# Designing a nanobody against a Brevibacillus DUF1292 domain-containing protein

Target sequence: MKFYELHDPYYALIKAPDKNEAIKVYTEHVADDDGTLHEEIREVDRDYALVSFSKGSTEDNEKVPIKEILDDFTKDGSAVLLISRELL

Starting nanobody, numbered sequentially rather than by an antibody scheme: QVQLQESGGGLVQPGGSLRLSCAASGSISSIFNLGWYRQPPGKQREWVATILSIGRRYYADSVKGRFAISRDNAKNTVYLQMNDLKPEDTAVYYCNARRKSRDSWGQGTQVTVSS

Backbone model:
């Protein structure tokens, strides 16, 4: 699994096997593709993705168990890991 | 689009508990953002809690530590466990499913916290 960030029109951190699947997941859950997502999407390394996800996981509750964060991060399949709070 | 129906509301004394359920007419396993909102008397609807498809949970500050959202994809149901209820929690509670900023809403269930 690889990890991707997109910032426009809304921020998302995405786990996916490749860039095309990451764009599919983004357009399914976050926002429509305006034709620029392929050029704007950036692969990030796993350590960066895990730290970003962990910080986001404690934003509303600092008592979230580390095991729960890791279990969510390592779940099988493609997923949106973080999303702009504007979309919550 | 999925259809949503809330249940489990009622009258409860301060400090009491209620568990709300939101039954979906179709599969919720692919729905990224499921949540609960509430509309207090004479106020605008406000966000309460969200659960993402990966299990990540978010809460409004006013309910942190008292409310717990969960989902059961096998039963196509979202839950809100409400503990230590206060009069200010009195509202109509709505279940929500969100995809690409498009919302599906339930009809709501009334929660009244009163002595």
């Amino acid at each position: 699994m690889k990890f991707y960030e997109l910032h426009d029109p809304y921020y998302a951190l995405i786990k996916a096997p490749d860039k095309n699947e990451a764009i599919k997941v983004y357009t399914e859950h976050v926002a429509d593709d305006d034709g620029t997502l392929h050029e704007e999407i950036r692969e990030v390394d796993r350590d960066y993705a895990l730290v970003s996800f962990s910080k986001g996981s404690t934003e509303d509750n600092e008592k979230v168990p580390i095991k729960e964060i890791l279990d969510d991060f390592t779940k099988d399949g493609s997923a949106v890991l973080l999303i702009s709070r504007e979309l919550l | 689009q999925v259809q949503l129906q809330e249940s489990g509301g009622g009258l409860v004394q301060p400090g009491g508990s209620l568990r709300l359920s939101c039954a979906a007419s179709g599969s919720i396993s692919s729905i990224f953002n499921l949540g609960w909102y509430r509309q207090p008397p004479g106020k605008q609807r406000e966000w309460v809690a969200t659960i993402l498809s990966i299990g990540r949970r978010y809460y409004a500050d006013s309910v942190k530590g008292r409310f717990a959202i969960s989902r059961d994809n096998a039963k196509n149901t979202v839950y809100l466990q409400m503990n230590d209820l206060k009069p200010e929690d009195t509202a109509v509670y709505y279940c929500n499913a969100r995809r690409k900023s498009r919302d599906s809403w339930g009809q709501g269930t009334q929660v009244t916290v009163s002595s």

All structures and binding outcomes here are computed rather than measured, with designs judged by how a model scores the interface.

## 1. N33P+S53R

Problem: How does the starting nanobody fare with proline at 33 in CDR1 and arginine at 53 in CDR2?

Solution: Computed binding goes down. Asn33 only grazes target Leu87, and Ser53 target Lys75, while the variant cannot be placed reliably. Proline may strain the loop, or arginine may be repelled by that lysine. The starting sequence remains the working design.

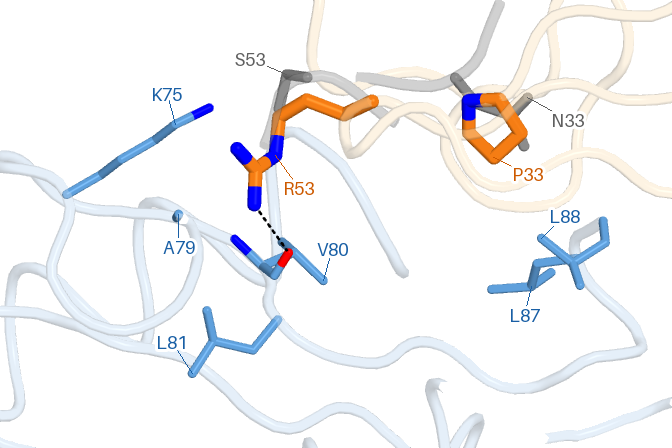
S53R and N33P with target Lys75, Val80, Leu81 and Leu87, showing old side chains in gray, new ones in orange and target residues in blue. The close-ups each come from a single predicted structure, whose polar contacts are dashed; the discussion ignores those that don't recur across predictions.

## 2. S30D+Y59S

Problem: What follows from aspartate at 30 in CDR1 and serine at 59 in CDR2?

Solution: Predicted affinity is about the same, and neither substitution is kept. Ser30 has no consistent partner and Tyr59 merely brushes target Asp60, so there may be little to lose. The variant's placement is uncertain, however.

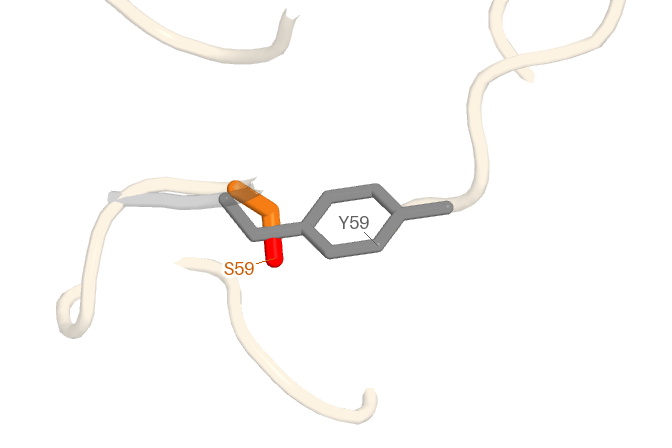
Y59S, with the variant overlaid on the earlier design's pose and no target residue near enough to draw.

## 3. L52F+S101I

Problem: Do larger hydrophobic residues at 52 in CDR2 and 101 in CDR3 help?

Solution: The variant is inferior by the score and is dropped. Neither Leu52 nor Ser101 holds a lasting contact, and no dependable binding mode emerges afterward, so the contacts leave the decline unexplained.

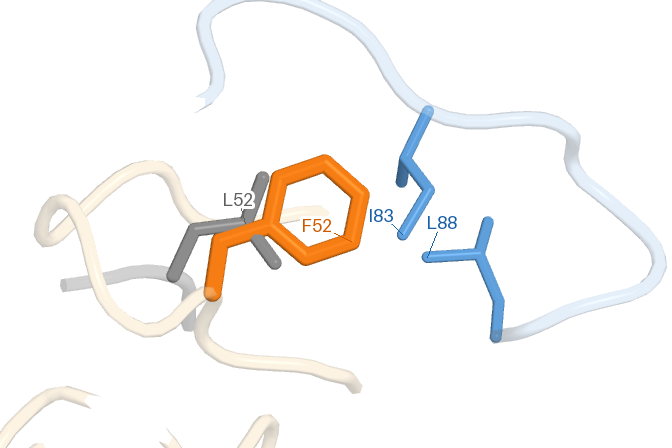
L52F with target Ile83 and Leu88.

## 4. I54L+R56K

Problem: How are two conservative CDR2 substitutions received?

Solution: The predicted effect is negative, so both are discarded. Ile54 rests against target Phe53 and Leu81. Arg56 lies along target Phe53, Gly56, Ser57 and Leu82, hydrogen bonding to the Gly56 backbone. The variant has no trustworthy placement. Leucine branches differently and lysine lacks arginine's flat, multi-donor tip, so either could spoil the fit.

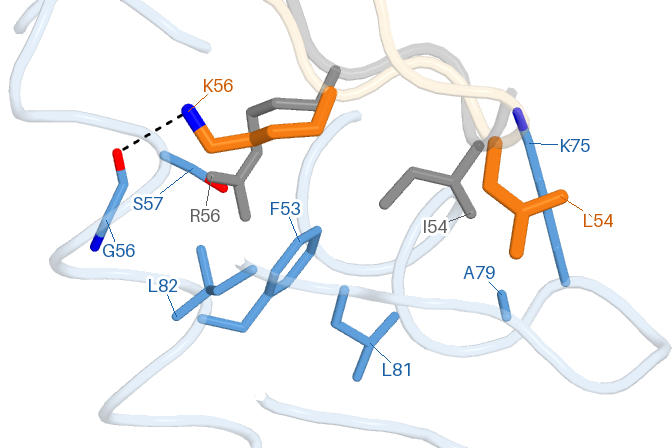
R56K and I54L with target Phe53, Gly56, Ser57, Leu81 and Leu82.

## 5. N33F+I54V

Problem: What happens with an aromatic ring at 33 in CDR1 and a smaller residue at 54 in CDR2?

Solution: Predicted affinity is higher, and this becomes the working design. Phe33 meets target Ile83, where Asn33 only skirted Leu87. Valine at 54 leaves target Phe53, keeps Leu81, adds Asp72 and Ala79, and hydrogen bonds through its backbone to Lys75.

The binder's Leu52 also reaches target Ile83, and Arg56 replaces Lys64 in a salt bridge with target Asp60. Better coverage of the hydrophobic strand may explain the gain, though neither substitution can be credited alone.

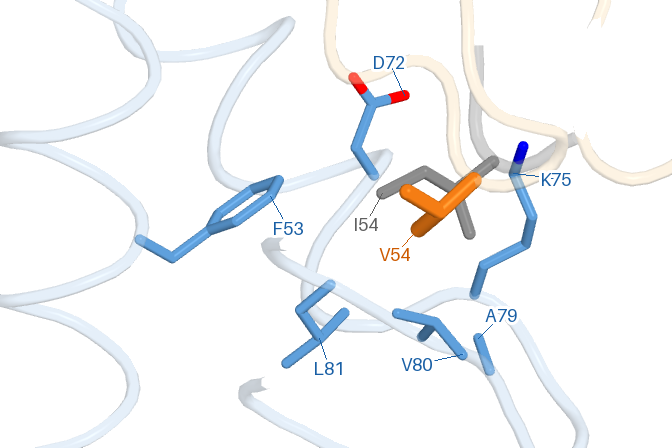
I54V with target Phe53, Asp72, Lys75, Ala79 and Leu81.

## 6. S53Q+Y58K

Problem: How does CDR2 respond to glutamine at 53 and lysine at 58?

Solution: Computed binding drops sharply, and the pair is rejected. Ser53 is marginal, but Tyr58 covers target Ile83 and Leu88 and hydrogen bonds to the Ile83 backbone. The variant cannot be positioned reliably. A flexible, charged lysine is plausibly a poor substitute for a ring on this nonpolar patch.

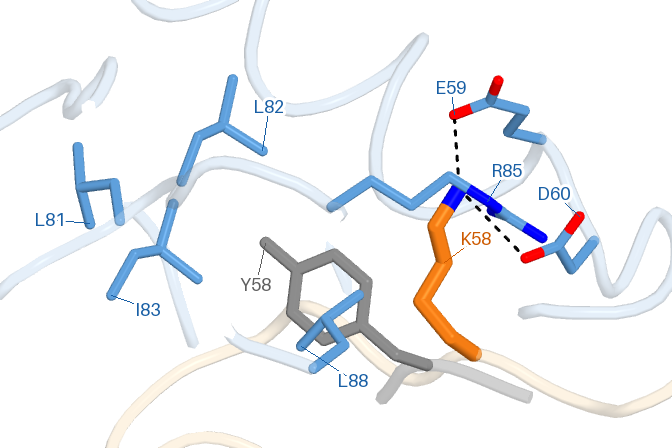
Y58K with target Leu82, Ile83, Arg85 and Leu88.

## 7. Y58H+K100L

Problem: What about histidine at 58 in CDR2, with leucine at 100 in CDR3?

Solution: Predicted affinity is much lower, with no convincing complex, so the working design stands. Histidine is smaller and more polar than tyrosine and may not span target Ile83 and Leu88. Replacing Lys100 also removes a positive charge beside target Glu28, which could contribute.

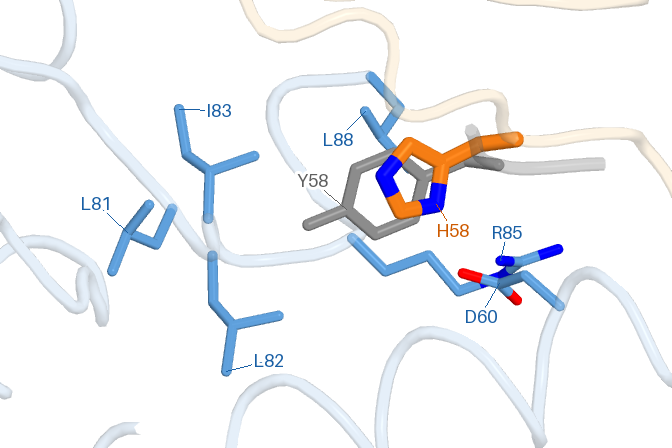
Y58H with target Ile83, Arg85 and Leu88.

## 8. Y58Q+Y59L

Problem: Can the adjacent CDR2 tyrosines become glutamine and leucine?

Solution: This variant is far inferior by the score and is set aside. Its binding mode is unresolved. Glutamine can hydrogen bond but lacks Tyr58's broad face. Tyr59 bonds to target Asp60 and Arg85 through its backbone, which leucine could in principle preserve, so suspicion falls more on position 58.

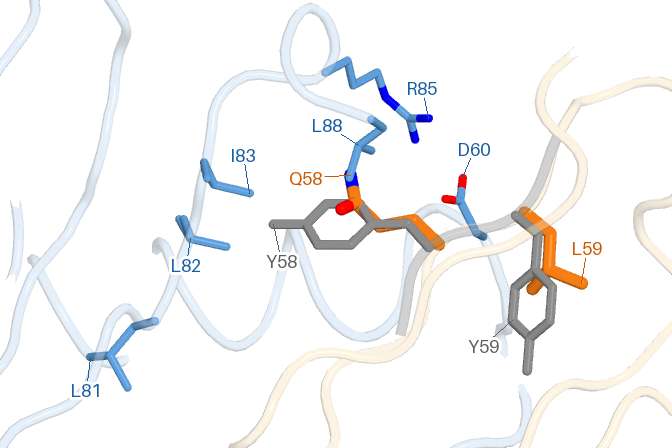
Y58Q and Y59L with target Asp60, Ile83, Arg85 and Leu88.

## 9. T50S+V54L+G55I+Y58T

Problem: What is the combined effect of these substitutions across CDR2?

Solution: The predicted effect is strongly negative, and none is retained. Thr50 and Tyr58 both shrink, potentially uncovering target Leu88. Meanwhile Val54, against target Ala79 and Leu81, and Gly55, near target Asp72 and Lys75, both grow and may crowd the site. Without a reliable model of the complex, the cause stays open.

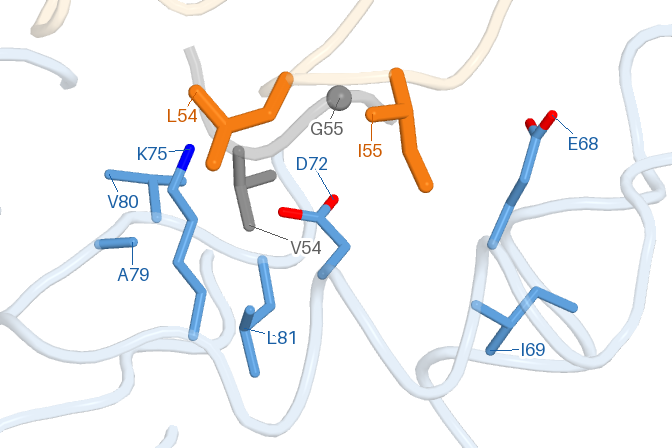
V54L and G55I with target Asp72, Lys75, Ala79 and Leu81.

## 10. L52V+G55N

Problem: What do valine at 52 and asparagine at 55 do for CDR2?

Solution: Computed binding falls, so neither carries forward. The binder shifts, and Val52 only skims target Val80, whereas Leu52 lay against Ile83. Asn55 hydrogen bonds to the backbones of target Phe53 and Ser57 and touches Ile69.

Lys64 gains a salt bridge with target Glu59, but Arg56 loses its bridge to target Asp60, and Tyr58 its bond to target Ile83. The new contacts apparently fail to compensate.

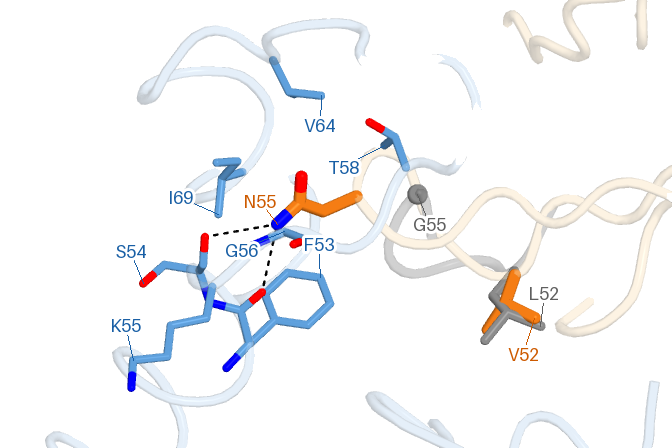
G55N and L52V, with the old binder overlaid on the new pose, beside target Phe53, Gly56 and Ile69.

## 11. Y59I

Problem: What does isoleucine alone do at 59 in CDR2?

Solution: The variant is superior by the score and becomes the working design. Like tyrosine, Ile59 sits against target Asp60 and makes backbone hydrogen bonds to Asp60 and Arg85, so local contacts do not explain the gain.

The differences lie elsewhere. Phe32 releases target His29, Val80 and Ile83, while Ile31 engages His29 and Arg99 bonds to the target's Glu28 backbone.

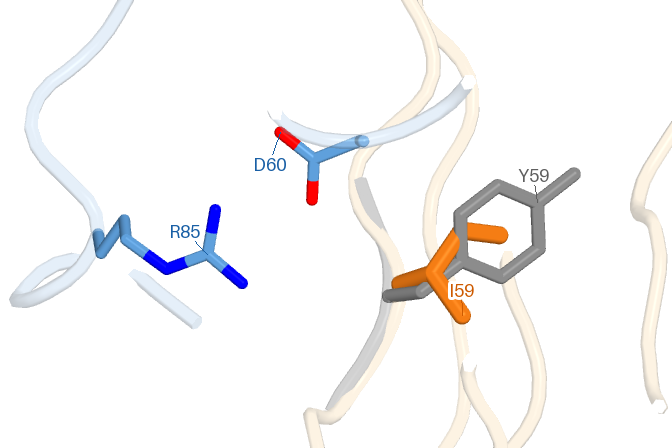
Y59I with target Asp60 and Arg85.

## 12. F33E+V54T

Problem: How do polar residues fare at 33 in CDR1 and 54 in CDR2?

Solution: Predicted affinity falls steeply, and the pair is dropped. Phe33 contacts target His29 and Ile83, but Glu33 scarcely reaches Ile83. Thr54 keeps target Leu81 and bonds to the Val80 backbone, while giving up Ala79 and the bond to Lys75. Polar groups probably suit this hydrophobic strand poorly, especially a carboxylate on an already acidic target.

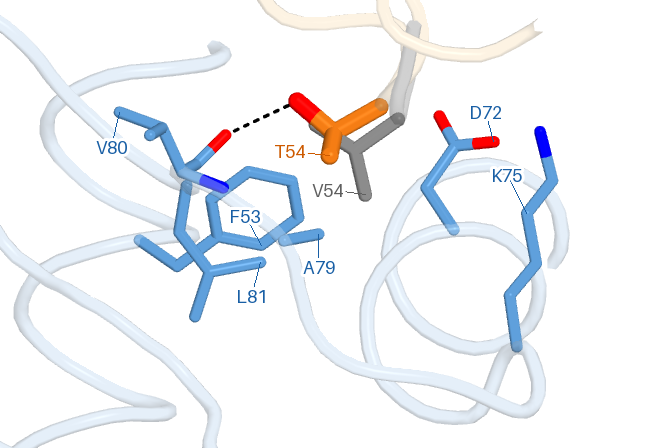
V54T with target Lys75, Ala79, Val80 and Leu81.

## 13. F32P+L52S

Problem: What results from proline at 32 in CDR1 and serine at 52 in CDR2?

Solution: Computed binding goes up, and both substitutions enter the working design. Phe32 has no stable partner by now, whereas Pro32 nestles against target His29 as Ile31 withdraws. Ser52 gives up leucine's contact with target Val80.

Ser53 gains a backbone bond to target Lys75, and Asp61 a salt bridge with target Arg85. Proline may steady CDR1, but its contribution is not isolated.

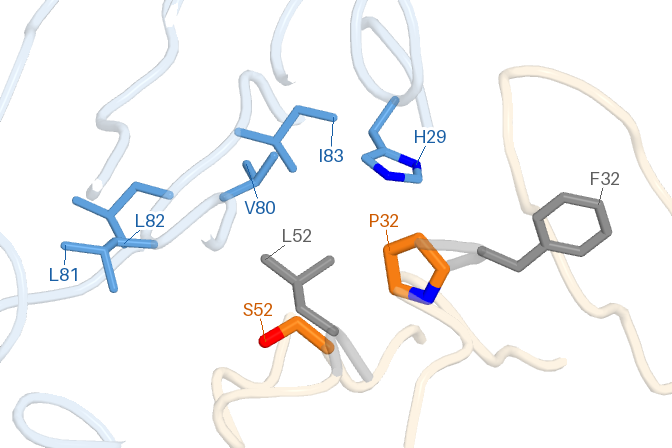
L52S and F32P with target His29, Val80 and Ile83.

## 14. P32N+I59Y

Problem: What if CDR1 takes asparagine at 32 while CDR2 regains Tyr59?

Solution: The predicted effect is heavily negative, and the working design is unchanged. Asn32 stays against target His29 and adds a hydrogen bond. Tyr59 adds bonds to target Asp60 and Glu62, though Asp61 loses its bridge to target Arg85. These contacts hardly account for so large a decline, but reversing Y59I plausibly contributes.

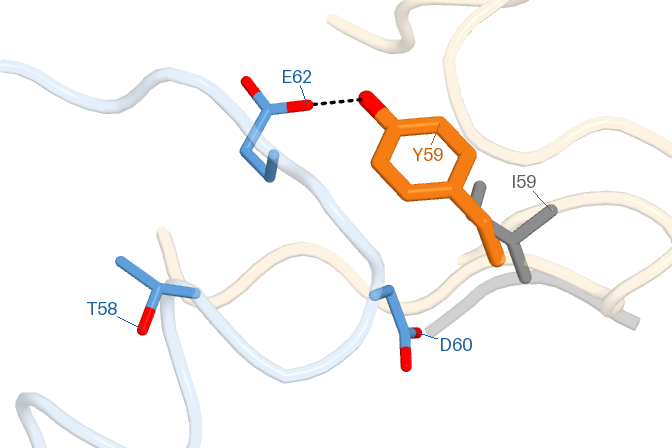
I59Y with target Thr58, Asp60 and Glu62.

## 15. P32N+F33N+V54T+I59Y

Problem: How does that pair fare alongside asparagine at 33 in CDR1 and threonine at 54 in CDR2?

Solution: Computed binding is again far below that of the working design, which stays. No credible placement is found. Phe33, against target Val80 and Ile83, and Val54, against target Phe53 and Leu81, both turn polar. That may hurt, but P32N+I59Y produces a large drop without them.

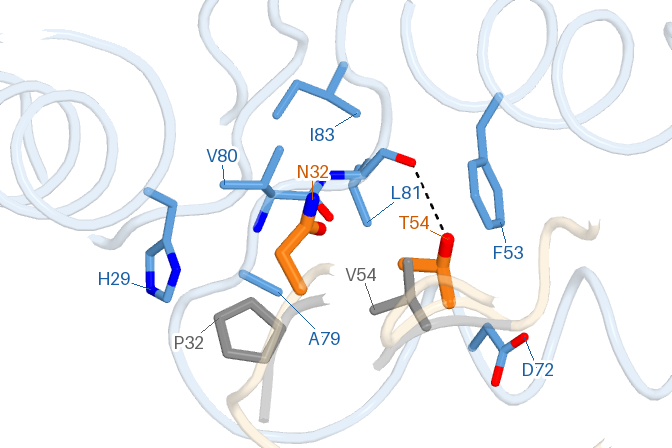
V54T and P32N with target His29, Phe53 and Leu81.

## 16. G55D+Y58I

Problem: Does CDR2 accept aspartate at 55 and isoleucine at 58?

Solution: Predicted affinity is far lower, the complex is ill defined, and both are discarded. Isoleucine is hydrophobic but lacks Tyr58's reach across target Ile83 and Leu88, as well as its hydroxyl. Aspartate may also be repelled by target Asp72, which lies near Gly55.

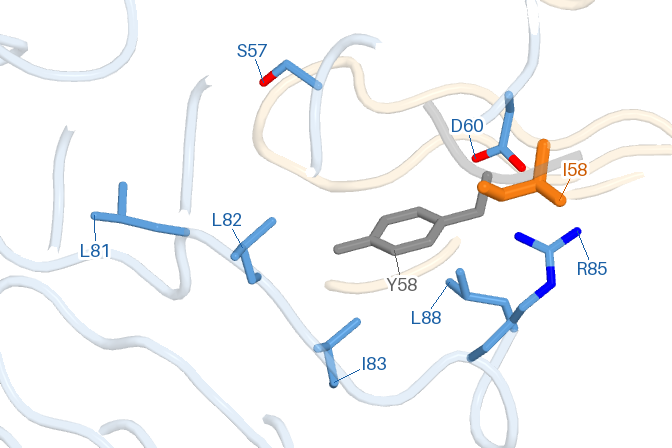
Y58I with target Ile83, Arg85 and Leu88.

## 17. S29A+S52L+R57K+D103H

Problem: What comes of alanine at 29 in CDR1, leucine at 52 and lysine at 57 in CDR2, and histidine at 103 in CDR3?

Solution: The predicted effect is positive, giving a new working design. Leu52 recovers target Val80, and Lys57 preserves arginine's salt bridge with target Glu68. Positions 29 and 103 make no regular contact before or after.

Ile59, Arg99 and Lys100 gain hydrogen bonds to target Asp60, His29 and Thr27, respectively, although Phe33, Val54 and Asp61 each lose a contact. Restored packing or the removal of a negative charge could help, but the credit cannot be divided.

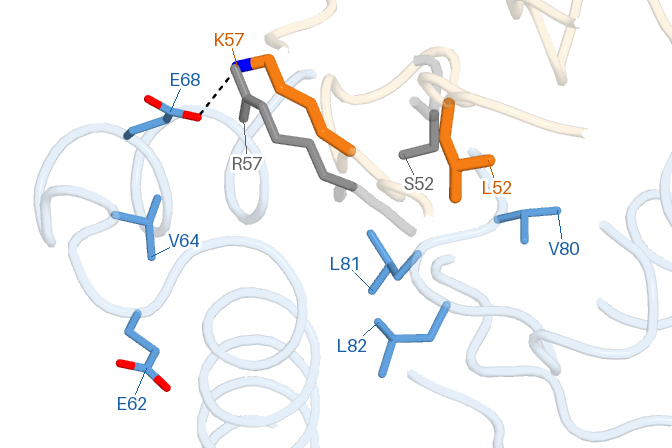
R57K and S52L with target Glu68, Val80 and Leu82.

## 18. F33M

Problem: Can methionine stand in for phenylalanine at 33 in CDR1?

Solution: Computed binding is essentially unchanged, and Phe33 is retained. Both side chains lean on target Ile83, suggesting that hydrophobic bulk matters more than aromaticity here. New contacts of Val54 with target Ala79 and Lys100 with target His29 bring no net advantage.

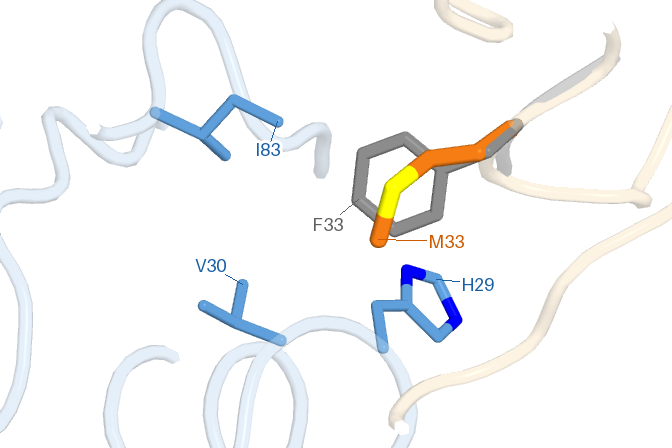
F33M with target His29, Val30 and Ile83.

## 19. I59T

Problem: Is threonine, also beta-branched, equivalent to isoleucine at 59 in CDR2?

Solution: It is inferior by the score, so Ile59 stays. The backbone bonds to target Asp60 and Arg85 persist. Lys64 loses its bond to the target's Glu59 backbone, while Arg56 moves away from the like-charged target Arg85. The contacts give no clear cause, but branching alone appears insufficient.

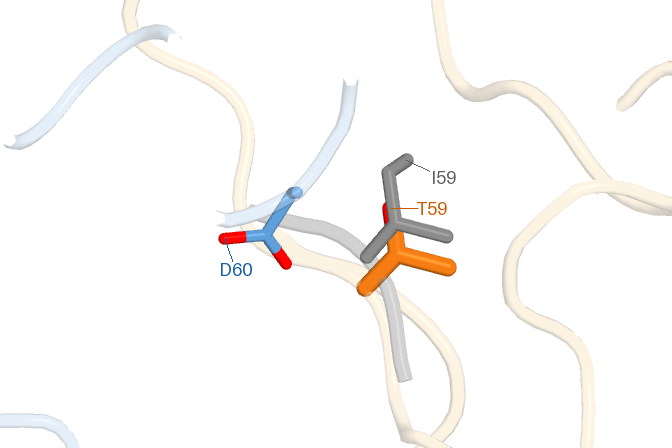
I59T with target Asp60.

## What the target wants from a binder

The best design is variant 17, with far higher predicted affinity than the start and a confidently modelled interface: QVQLQESGGGLVQPGGSLRLSCAASGSIASIPFLGWYRQPPGKQREWVATILSVGRKYIADSVKGRFAISRDNAKNTVYLQMNDLKPEDTAVYYCNARRKSRHSWGQGTQVTVSS

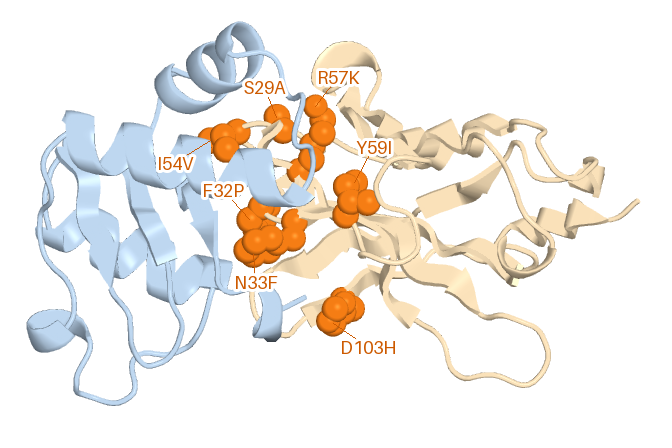
The final complex, with the target in pale blue, the binder in pale orange and side chains that differ from the start as orange spheres.

The predictions favor hydrophobic cover for the target's strand and nearby Leu88. The binder's Phe33 meets Ile83, and methionine serves equally well. Leu52 meets Val80, although it appears dispensable. The compact Val54 meets Leu81, while Trp47 and Thr50 flank Leu88. Tyr58 spans Ile83, Arg85 and Leu88 and bonds to the Ile83 backbone. Every variant replacing it is predicted to bind far less well, though each carries other substitutions.

Around this core, the models favor positive side chains facing target acids: Arg56 with Asp60, lysine or arginine at 57 with Glu68, and Lys100 with Asp32. Pro32 and Arg99 engage target His29. At binder position 59, whose backbone bonds to target Asp60 and Arg85, isoleucine is preferred over tyrosine and threonine in direct comparisons.

On the weaker evidence of combined substitutions, the predictions argue against replacing Tyr58, making 33 or 54 polar, putting leucine at 54, or enlarging Gly55. Extra hydrogen bonds alone are no assurance of higher predicted affinity.